Interviewer: What chemical problem does this site on the DUF1254 domain-containing protein from an Alphaproteobacteria bacterium pose?

Designer: It mixes aromatic and aliphatic side chains with charged groups and exposed backbone. A binder has to cover the greasy parts while offering partners to the polar groups it shields from water.

Interviewer: The target sequence is: MKDRDPTRQRRCKRLYACLLIVLGCLPASAKSRSGVGDRPVVLGVYKDWSAYSRGDGDRRVCYALSAPKAKEPAGIRRDPAYFLVNDWPGRQSKAEAEVVPGYTYKEGSTVTVQIGTDKFIFFTKNEGRAGGAWVLNPADQEHLLRALRSGITAVVTGTSKRGTNTKDVYGLSGVGEAMNRIHDACGM

The starting design, a minibinder of 67 residues, is: MSEIEKILSKFGFTFDPEEFEKDYKKFQKLVKKSKLKGKKNFSREEFKYILIYGEDYFKFLIKNNKQ

The two are predicted to dock like this:
Amino acid sequence: MKDRDPTRQRRCKRLYACLLIVLGCLPASAKSRSGVGDRPVVLGVYKDWSAYSRGDGDRRVCYALSAPKAKEPAGIRRDPAYFLVNDWPGRQSKAEAEVVPGYTYKEGSTVTVQIGTDKFIFFTKNEGRAGGAWVLNPADQEHLLRALRSGITAVVTGTSKRGTNTKDVYGLSGVGEAMNRIHDACGM
Amino acid sequence: MSEIEKILSKFGFTFDPEEFEKDYKKFQKLVKKSKLKGKKNFSREEFKYILIYGEDYFKFLIKNNKQ
Repeated sequence: MKDRDPTRQRRCKRLYACLLIVLGCLPASAKSRSGVGDRPVVLGVYKDWSAYSRGDGDRRVCYALSAPKAKEPAGIRRDPAYFLVNDWPGRQSKAEAEVVPGYTYKEGSTVTVQIGTDKFIFFTKNEGRAGGAWVLNPADQEHLLRALRSGITAVVTGTSKRGTNTKDVYGLSGVGEAMNRIHDACGM
Repeated sequence: MSEIEKILSKFGFTFDPEEFEKDYKKFQKLVKKSKLKGKKNFSREEFKYILIYGEDYFKFLIKNNKQ
């Protein structure tokens, strides 16, 4: 009978990056109270983008975030949408791009991020009703980051669980400065 | 429990490079012996993404490499 190391299992599945979706990305509530590290610390505001730090130790994250300038279609029920770039020093994951659409993604759908002539594909994952999307091919990350720093807008298209195709336009003014700030704050 | 879930249940995220490399080699062996169709050889960065994002990413990765 094979011996099992139970301590290995306790380390593992708790460290999903996806825990940053939506509810953690909003500015801290005015009623946020106790616990150092429970709420985000504002690192700076850079035109279309803001930078934050949250948490301690191996769970620390520094992130840049923006809301869309335009959303299509208009008038649908939807939570706030965001584009994020996350630094996770405990995981040594630098500049993880994340899209929060403000809805549940259609299962198996992909998201397209268009910056000028560059097109990037993101995979989707739902945590309950909250959708998230991240770069599908790790080899595209450096090209995506260059496109973010040099581009004017990012056009994000996705498909909701109900079949609605959405198009969100993000300004990229200040994203380079916001990313530099989060890299400095998280030592990355 | 799906074949993907069975494989992934054997691994956790680690900050230790030596443990990561050991887990990566074990993962590659399990995938090659598995019933999964399609992609059976993964880079270390793909394995890292699989540990971070889980079954949902794994499914996309296998599907997109079947062309």

What kind of evidence are we discussing?

Designer: All the structures and binding effects here are predicted by computer, not measured in a laboratory.

Interviewer: Predict the consequence of mutating the binder from L to S at position 51 for target engagement.

Designer: Probably weaker engagement, so the starting design remains the parent sequence. L51, in the binder's third helix, has no consistent contact with the target, yet the serine variant cannot be placed reliably. Serine is small, polar and less suited to helices, so it may undermine the binder's own fold.

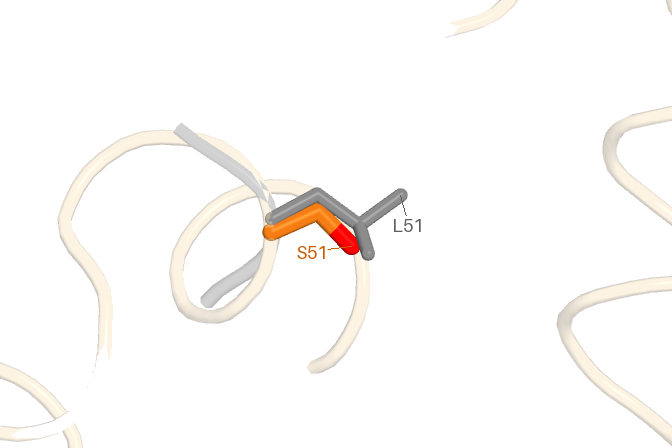
L to S at position 51, with no target residue near enough to draw; close-ups show the old side chain in gray, the new in orange and target residues in blue. Only one of the repeated predictions is pictured each time, with dashes for its possible hydrogen bonds; the description keeps to bonds found in a majority of the models.

Interviewer: Can the variant with K to I at position 48 out-bind the parent sequence?

Designer: No, it is predicted to fall far short. K48, in the third helix, hydrogen-bonds to the backbone of target Q92. An isoleucine side chain cannot do that, which may be why the variant has no dependable bound arrangement.

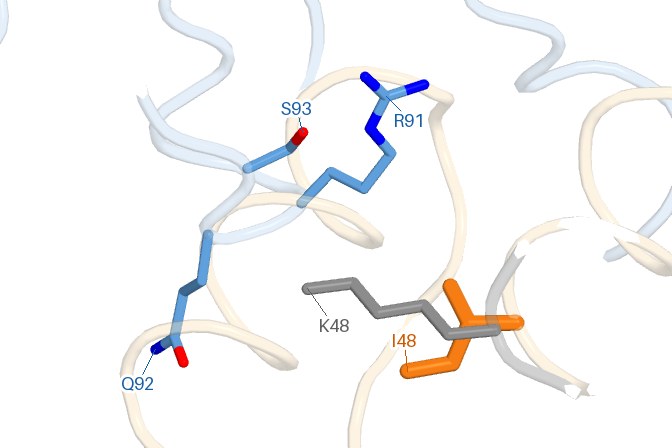
K to I at position 48, overlaid on the parent's pose, with target R91, Q92 and S93.

Interviewer: Help me understand how Y to W at position 53 affects recognition of the target.

Designer: Predicted recognition looks essentially the same, and the tyrosine stays. From the third helix, Y53 hydrogen-bonds to target E96 and lies against F123 and W134, while its backbone bonds to target K125. Tryptophan keeps those aromatic neighbours and touches target Y16 and K125, but loses the hydrogen bonds.

The binder also shifts: its K48 and I52 let go of target Q92 and R91, while its D56 trades packing against K125 for a salt bridge. The gains may roughly cancel the losses.

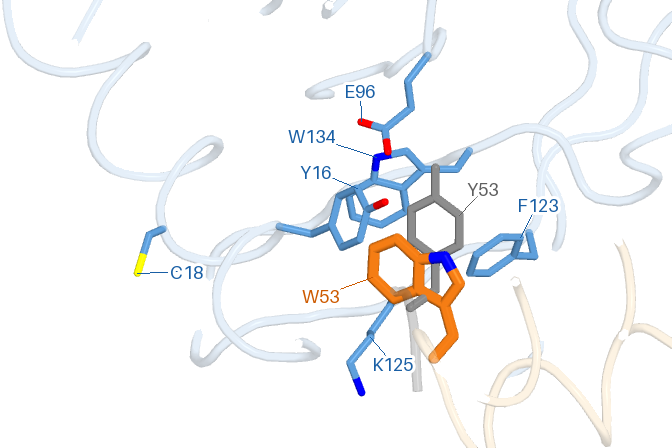
Y to W at position 53, with target Y16, E96, F123, K125 and W134.

Interviewer: What do you predict for engagement with Y to K at position 49?

Designer: Probably stronger engagement, and this variant becomes the parent sequence. Y49, in the third helix, rests on target P138 and hydrogen-bonds to target Q141. Lysine gives up Q141 but keeps P138, forms a salt bridge with target E96 and bonds to the backbone of target V135. Its carbon chain and charged tip seem well matched to this mixed surface.

The pose adjusts too. Binder K48 gains a hydrogen bond to the target's R91 backbone, binder Y53 gains one to target W134, and binder D56 forms a salt bridge with target K125, although binder F15 loses touch with R91.

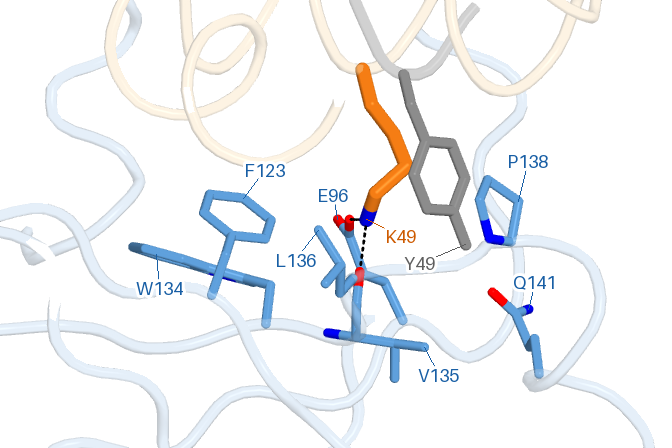
Y to K at position 49, with target E96, W134, V135, P138 and Q141.

Interviewer: Can Y to L at position 57 beat this new parent sequence?

Designer: No, its predicted binding is far weaker. Y57, in the fourth helix, sits against target F123 and L136 and hydrogen-bonds to the L136 backbone. With leucine, no convincing complex emerges. It lacks both the ring and the hydroxyl, so hydrophobicity alone appears insufficient.

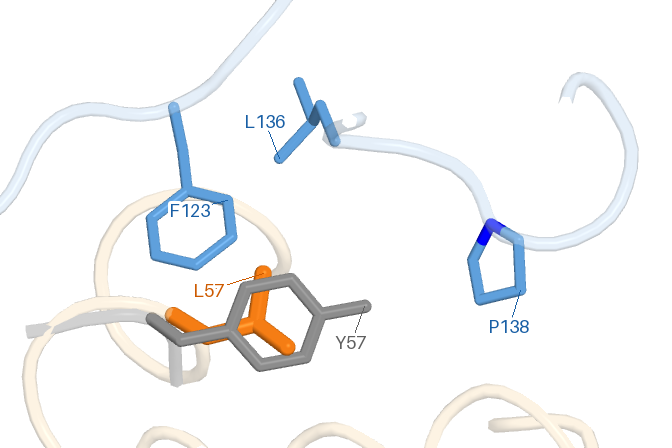
Y to L at position 57, with target F123, L136 and P138.

Interviewer: I wonder what F to W at position 13 does for recognition.

Designer: It looks essentially unchanged in the prediction, so phenylalanine is kept. In this binder loop, either residue leans on target R91 and makes a backbone-to-backbone hydrogen bond with target C12. That bond needs no particular side chain, and the larger ring seems to add nothing useful.

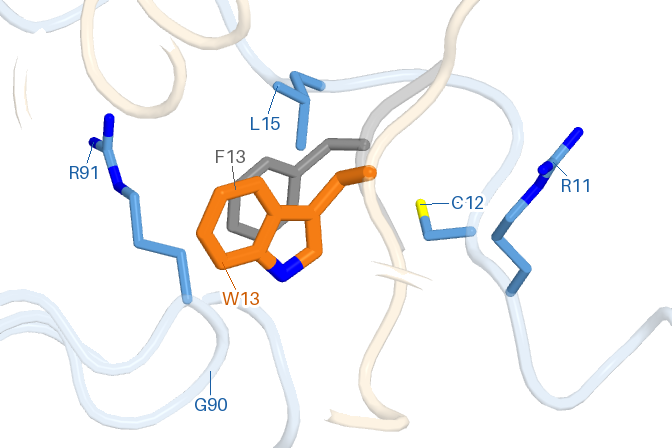
F to W at position 13, with target R11, C12, L15, G90 and R91.

Interviewer: Predict how I to L at position 52 affects engagement.

Designer: Probably much weaker engagement. I52, in the third helix, nestles against target R91, whereas the leucine variant has no trustworthy placement. The residues are the same size, but isoleucine branches at the beta carbon, next to the backbone, so I infer that shape matters here.

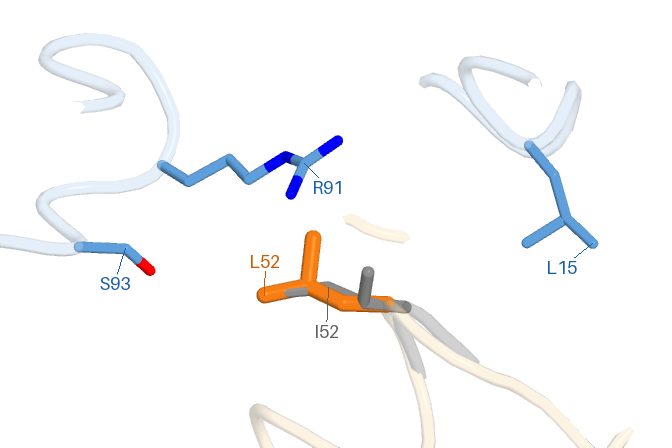
I to L at position 52, overlaid on the parent's pose, with target L15, R91 and S93.

Interviewer: Can the variant with D to E at position 16 out-bind the parent sequence?

Designer: Yes, it is predicted to, and E16 joins K49 in the parent sequence. D16 sits in a loop with no lasting target contact. The longer glutamate just grazes target Q92, and neighbouring binder F15 regains its contact with target R91. The loop may settle more favorably, though such a light touch hardly explains the gain by itself.

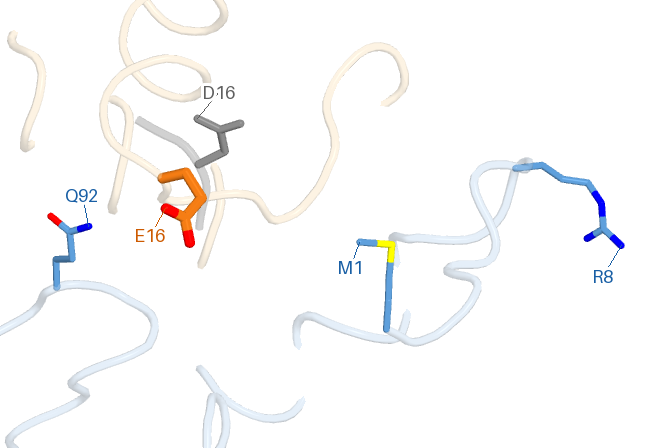
D to E at position 16, with target M1, R8 and Q92.

Interviewer: How well does the binder recognise the target after D to E at position 56?

Designer: Predicted recognition suffers. D56, in the fourth helix, both touches target K125 and forms a salt bridge with it. Glutamate keeps the touch but loses the bridge. Also gone are binder K49's salt bridge to target E96 and a hydrogen bond from binder F15's backbone to target Q92. The charge is unchanged, so the extra length presumably spoils the geometry.

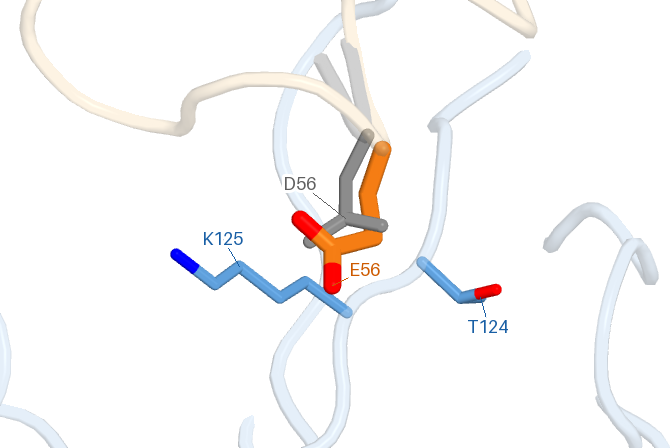
D to E at position 56, with target T124 and K125.

Interviewer: What consequence do you expect from I to E at position 52?

Designer: Probably far weaker engagement. In place of isoleucine's contact with target R91, glutamate puts a negative charge near target E96. The binder shifts, and its F15 picks up target G90 but loses the backbone bond to Q92. An acid might look attractive beside an arginine, but repulsion and lost packing seem to prevail.

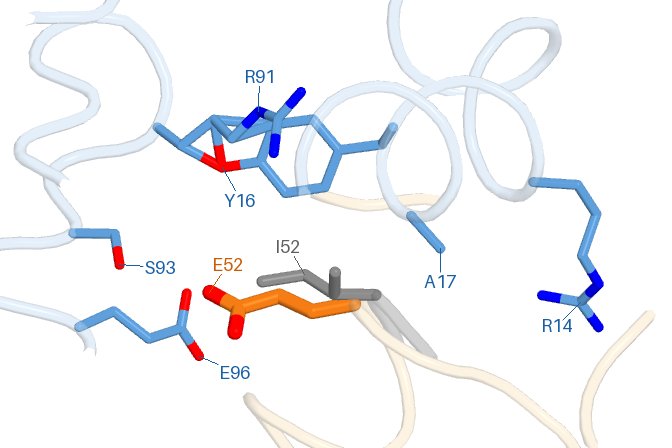
I to E at position 52, with target R14, R91, S93 and E96.

Interviewer: Can E to I at position 45 give tighter binding than the parent sequence?

Designer: No, it falls far short in the prediction. Either residue at this third-helix position touches target P138, but with isoleucine the pose moves. Binder K49 leaves P138, binder F15 loses its bond to target Q92 while meeting G90, and binder D56 approaches the like-charged target E107. The cost seems to come from this wider rearrangement.

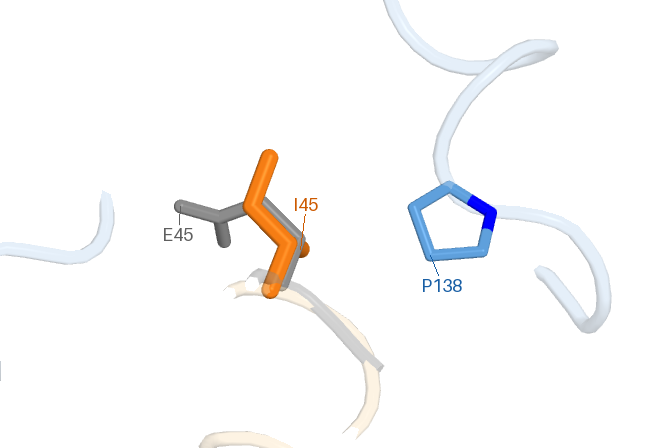
E to I at position 45, with target P138.

Interviewer: Could you explain the effect of I to T at position 52 on recognition?

Designer: Recognition is expected to suffer. Threonine only brushes target L15, L19 and R91, and binder F15's backbone bond to target Q92 disappears. The setback is milder than with leucine or glutamate, perhaps because threonine preserves isoleucine's beta branch, though with less hydrophobic bulk to lay against R91.

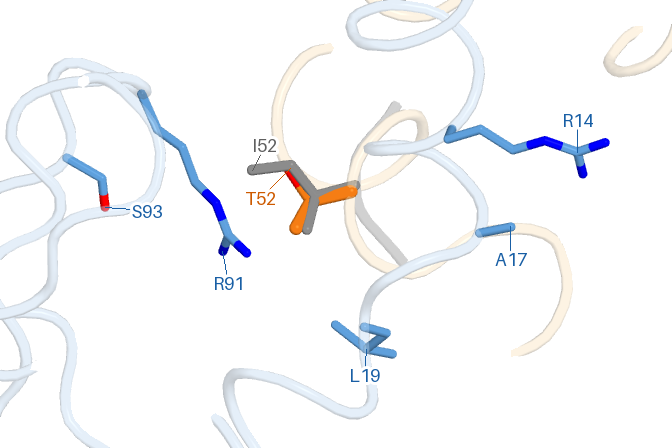
I to T at position 52, with target R14, A17, L19, R91 and S93.

Interviewer: Predict what P to K at position 17 does to engagement.

Designer: It probably weakens it. P17, in the second helix, makes glancing contact with target Q92, and lysine finds no regular partner. Those contacts explain little, though proline's rigidity may help position the preceding loop.

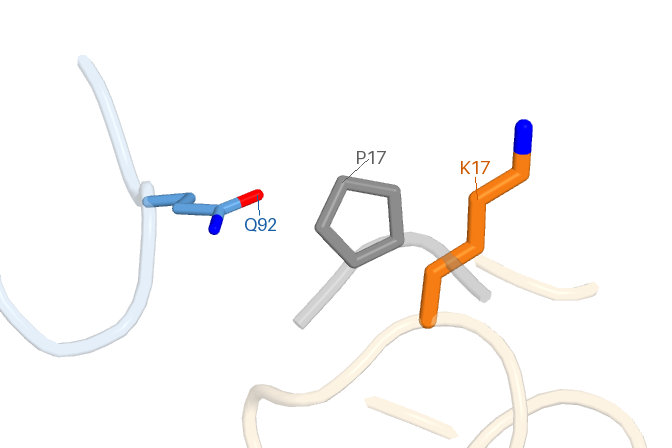
P to K at position 17, with target Q92.

Interviewer: Can the variant with Y to I at position 53 out-bind the parent sequence?

Designer: No, its computed binding is much poorer. In this parent, Y53 hydrogen-bonds to target E96 and W134, fits against them along with F123 and K125, and bonds to K125 through its backbone. The isoleucine variant's position on the target is uncertain. Since tryptophan is tolerated in the starting design, a broad aromatic face may be the main requirement.

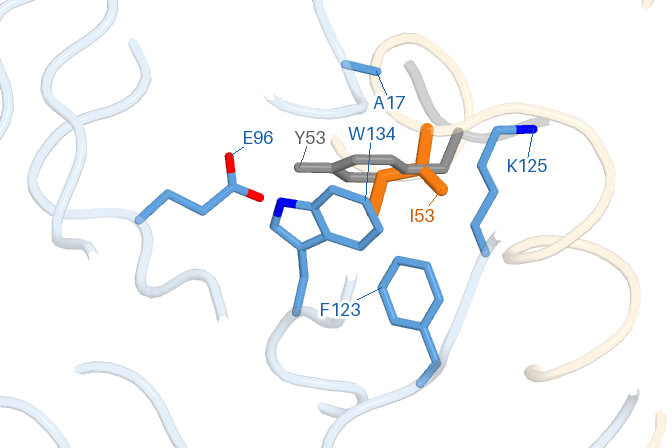
Y to I at position 53, overlaid on the parent's pose, with target E96, F123, K125 and W134.

Interviewer: I wonder how recognition responds to F to Y at position 60.

Designer: It suffers badly in the prediction. F60, in the fourth helix, covers the target loop of G108, S109 and T110 and the strand residues F123 and T124. Tyrosine adds only a hydroxyl, yet no reliable binding mode emerges. There may be no room for that group, or no partner to repay its loss of water.

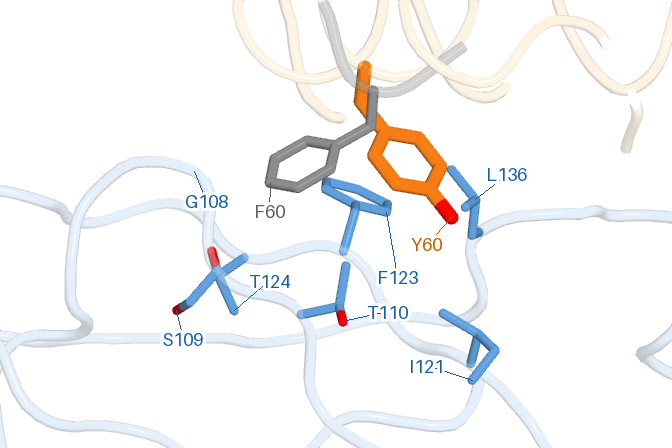
F to Y at position 60, overlaid on the parent's pose, with target G108, S109, T110, F123 and T124.

Interviewer: Which design comes out best overall?

Designer: The one carrying two mutations, Y to K at position 49 and D to E at position 16. It is predicted to bind far better than the starting design, and its interface is modelled with confidence.

Its sequence is: MSEIEKILSKFGFTFEPEEFEKDYKKFQKLVKKSKLKGKKNFSREEFKKILIYGEDYFKFLIKNNKQ

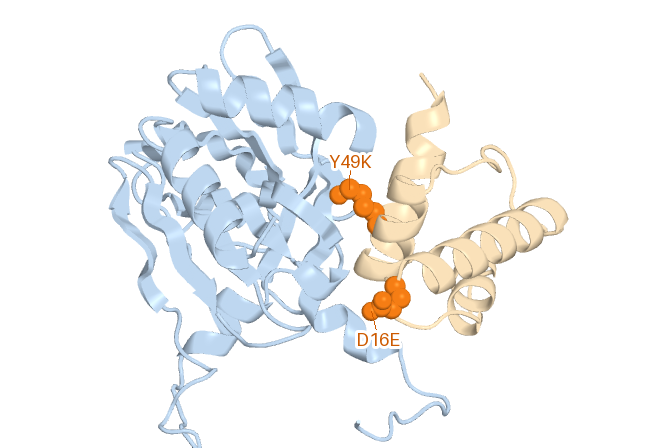
The final complex, with the target pale blue, the binder pale orange and the side chains that differ from the start as orange spheres.

Interviewer: So what does this target want from a binder?

Designer: The predictions favor aromatic rings on the binder's third and fourth helices, gathered around target F123: tyrosine or tryptophan at position 53, tyrosine at 57 and phenylalanine at 60. Beside them, they favor isoleucine at 52 against target R91.

Around that core, they favor well-placed polar groups: K48 for the target backbone at R91 and Q92, K49 for target E96 and the V135 backbone, and the short acid D56 for target K125. At the edges, they favor binder E45, E16 and P17, with either phenylalanine or tryptophan at 13.

They argue against replacing the rings at 53 and 57, or the charges at 45 and 48, with branched aliphatic side chains. They also discourage adding a hydroxyl at 60, lengthening the acid at 56, and reshaping or acidifying 52. Even L51, which has no consistent target contact, is predicted to serve better than a small polar replacement.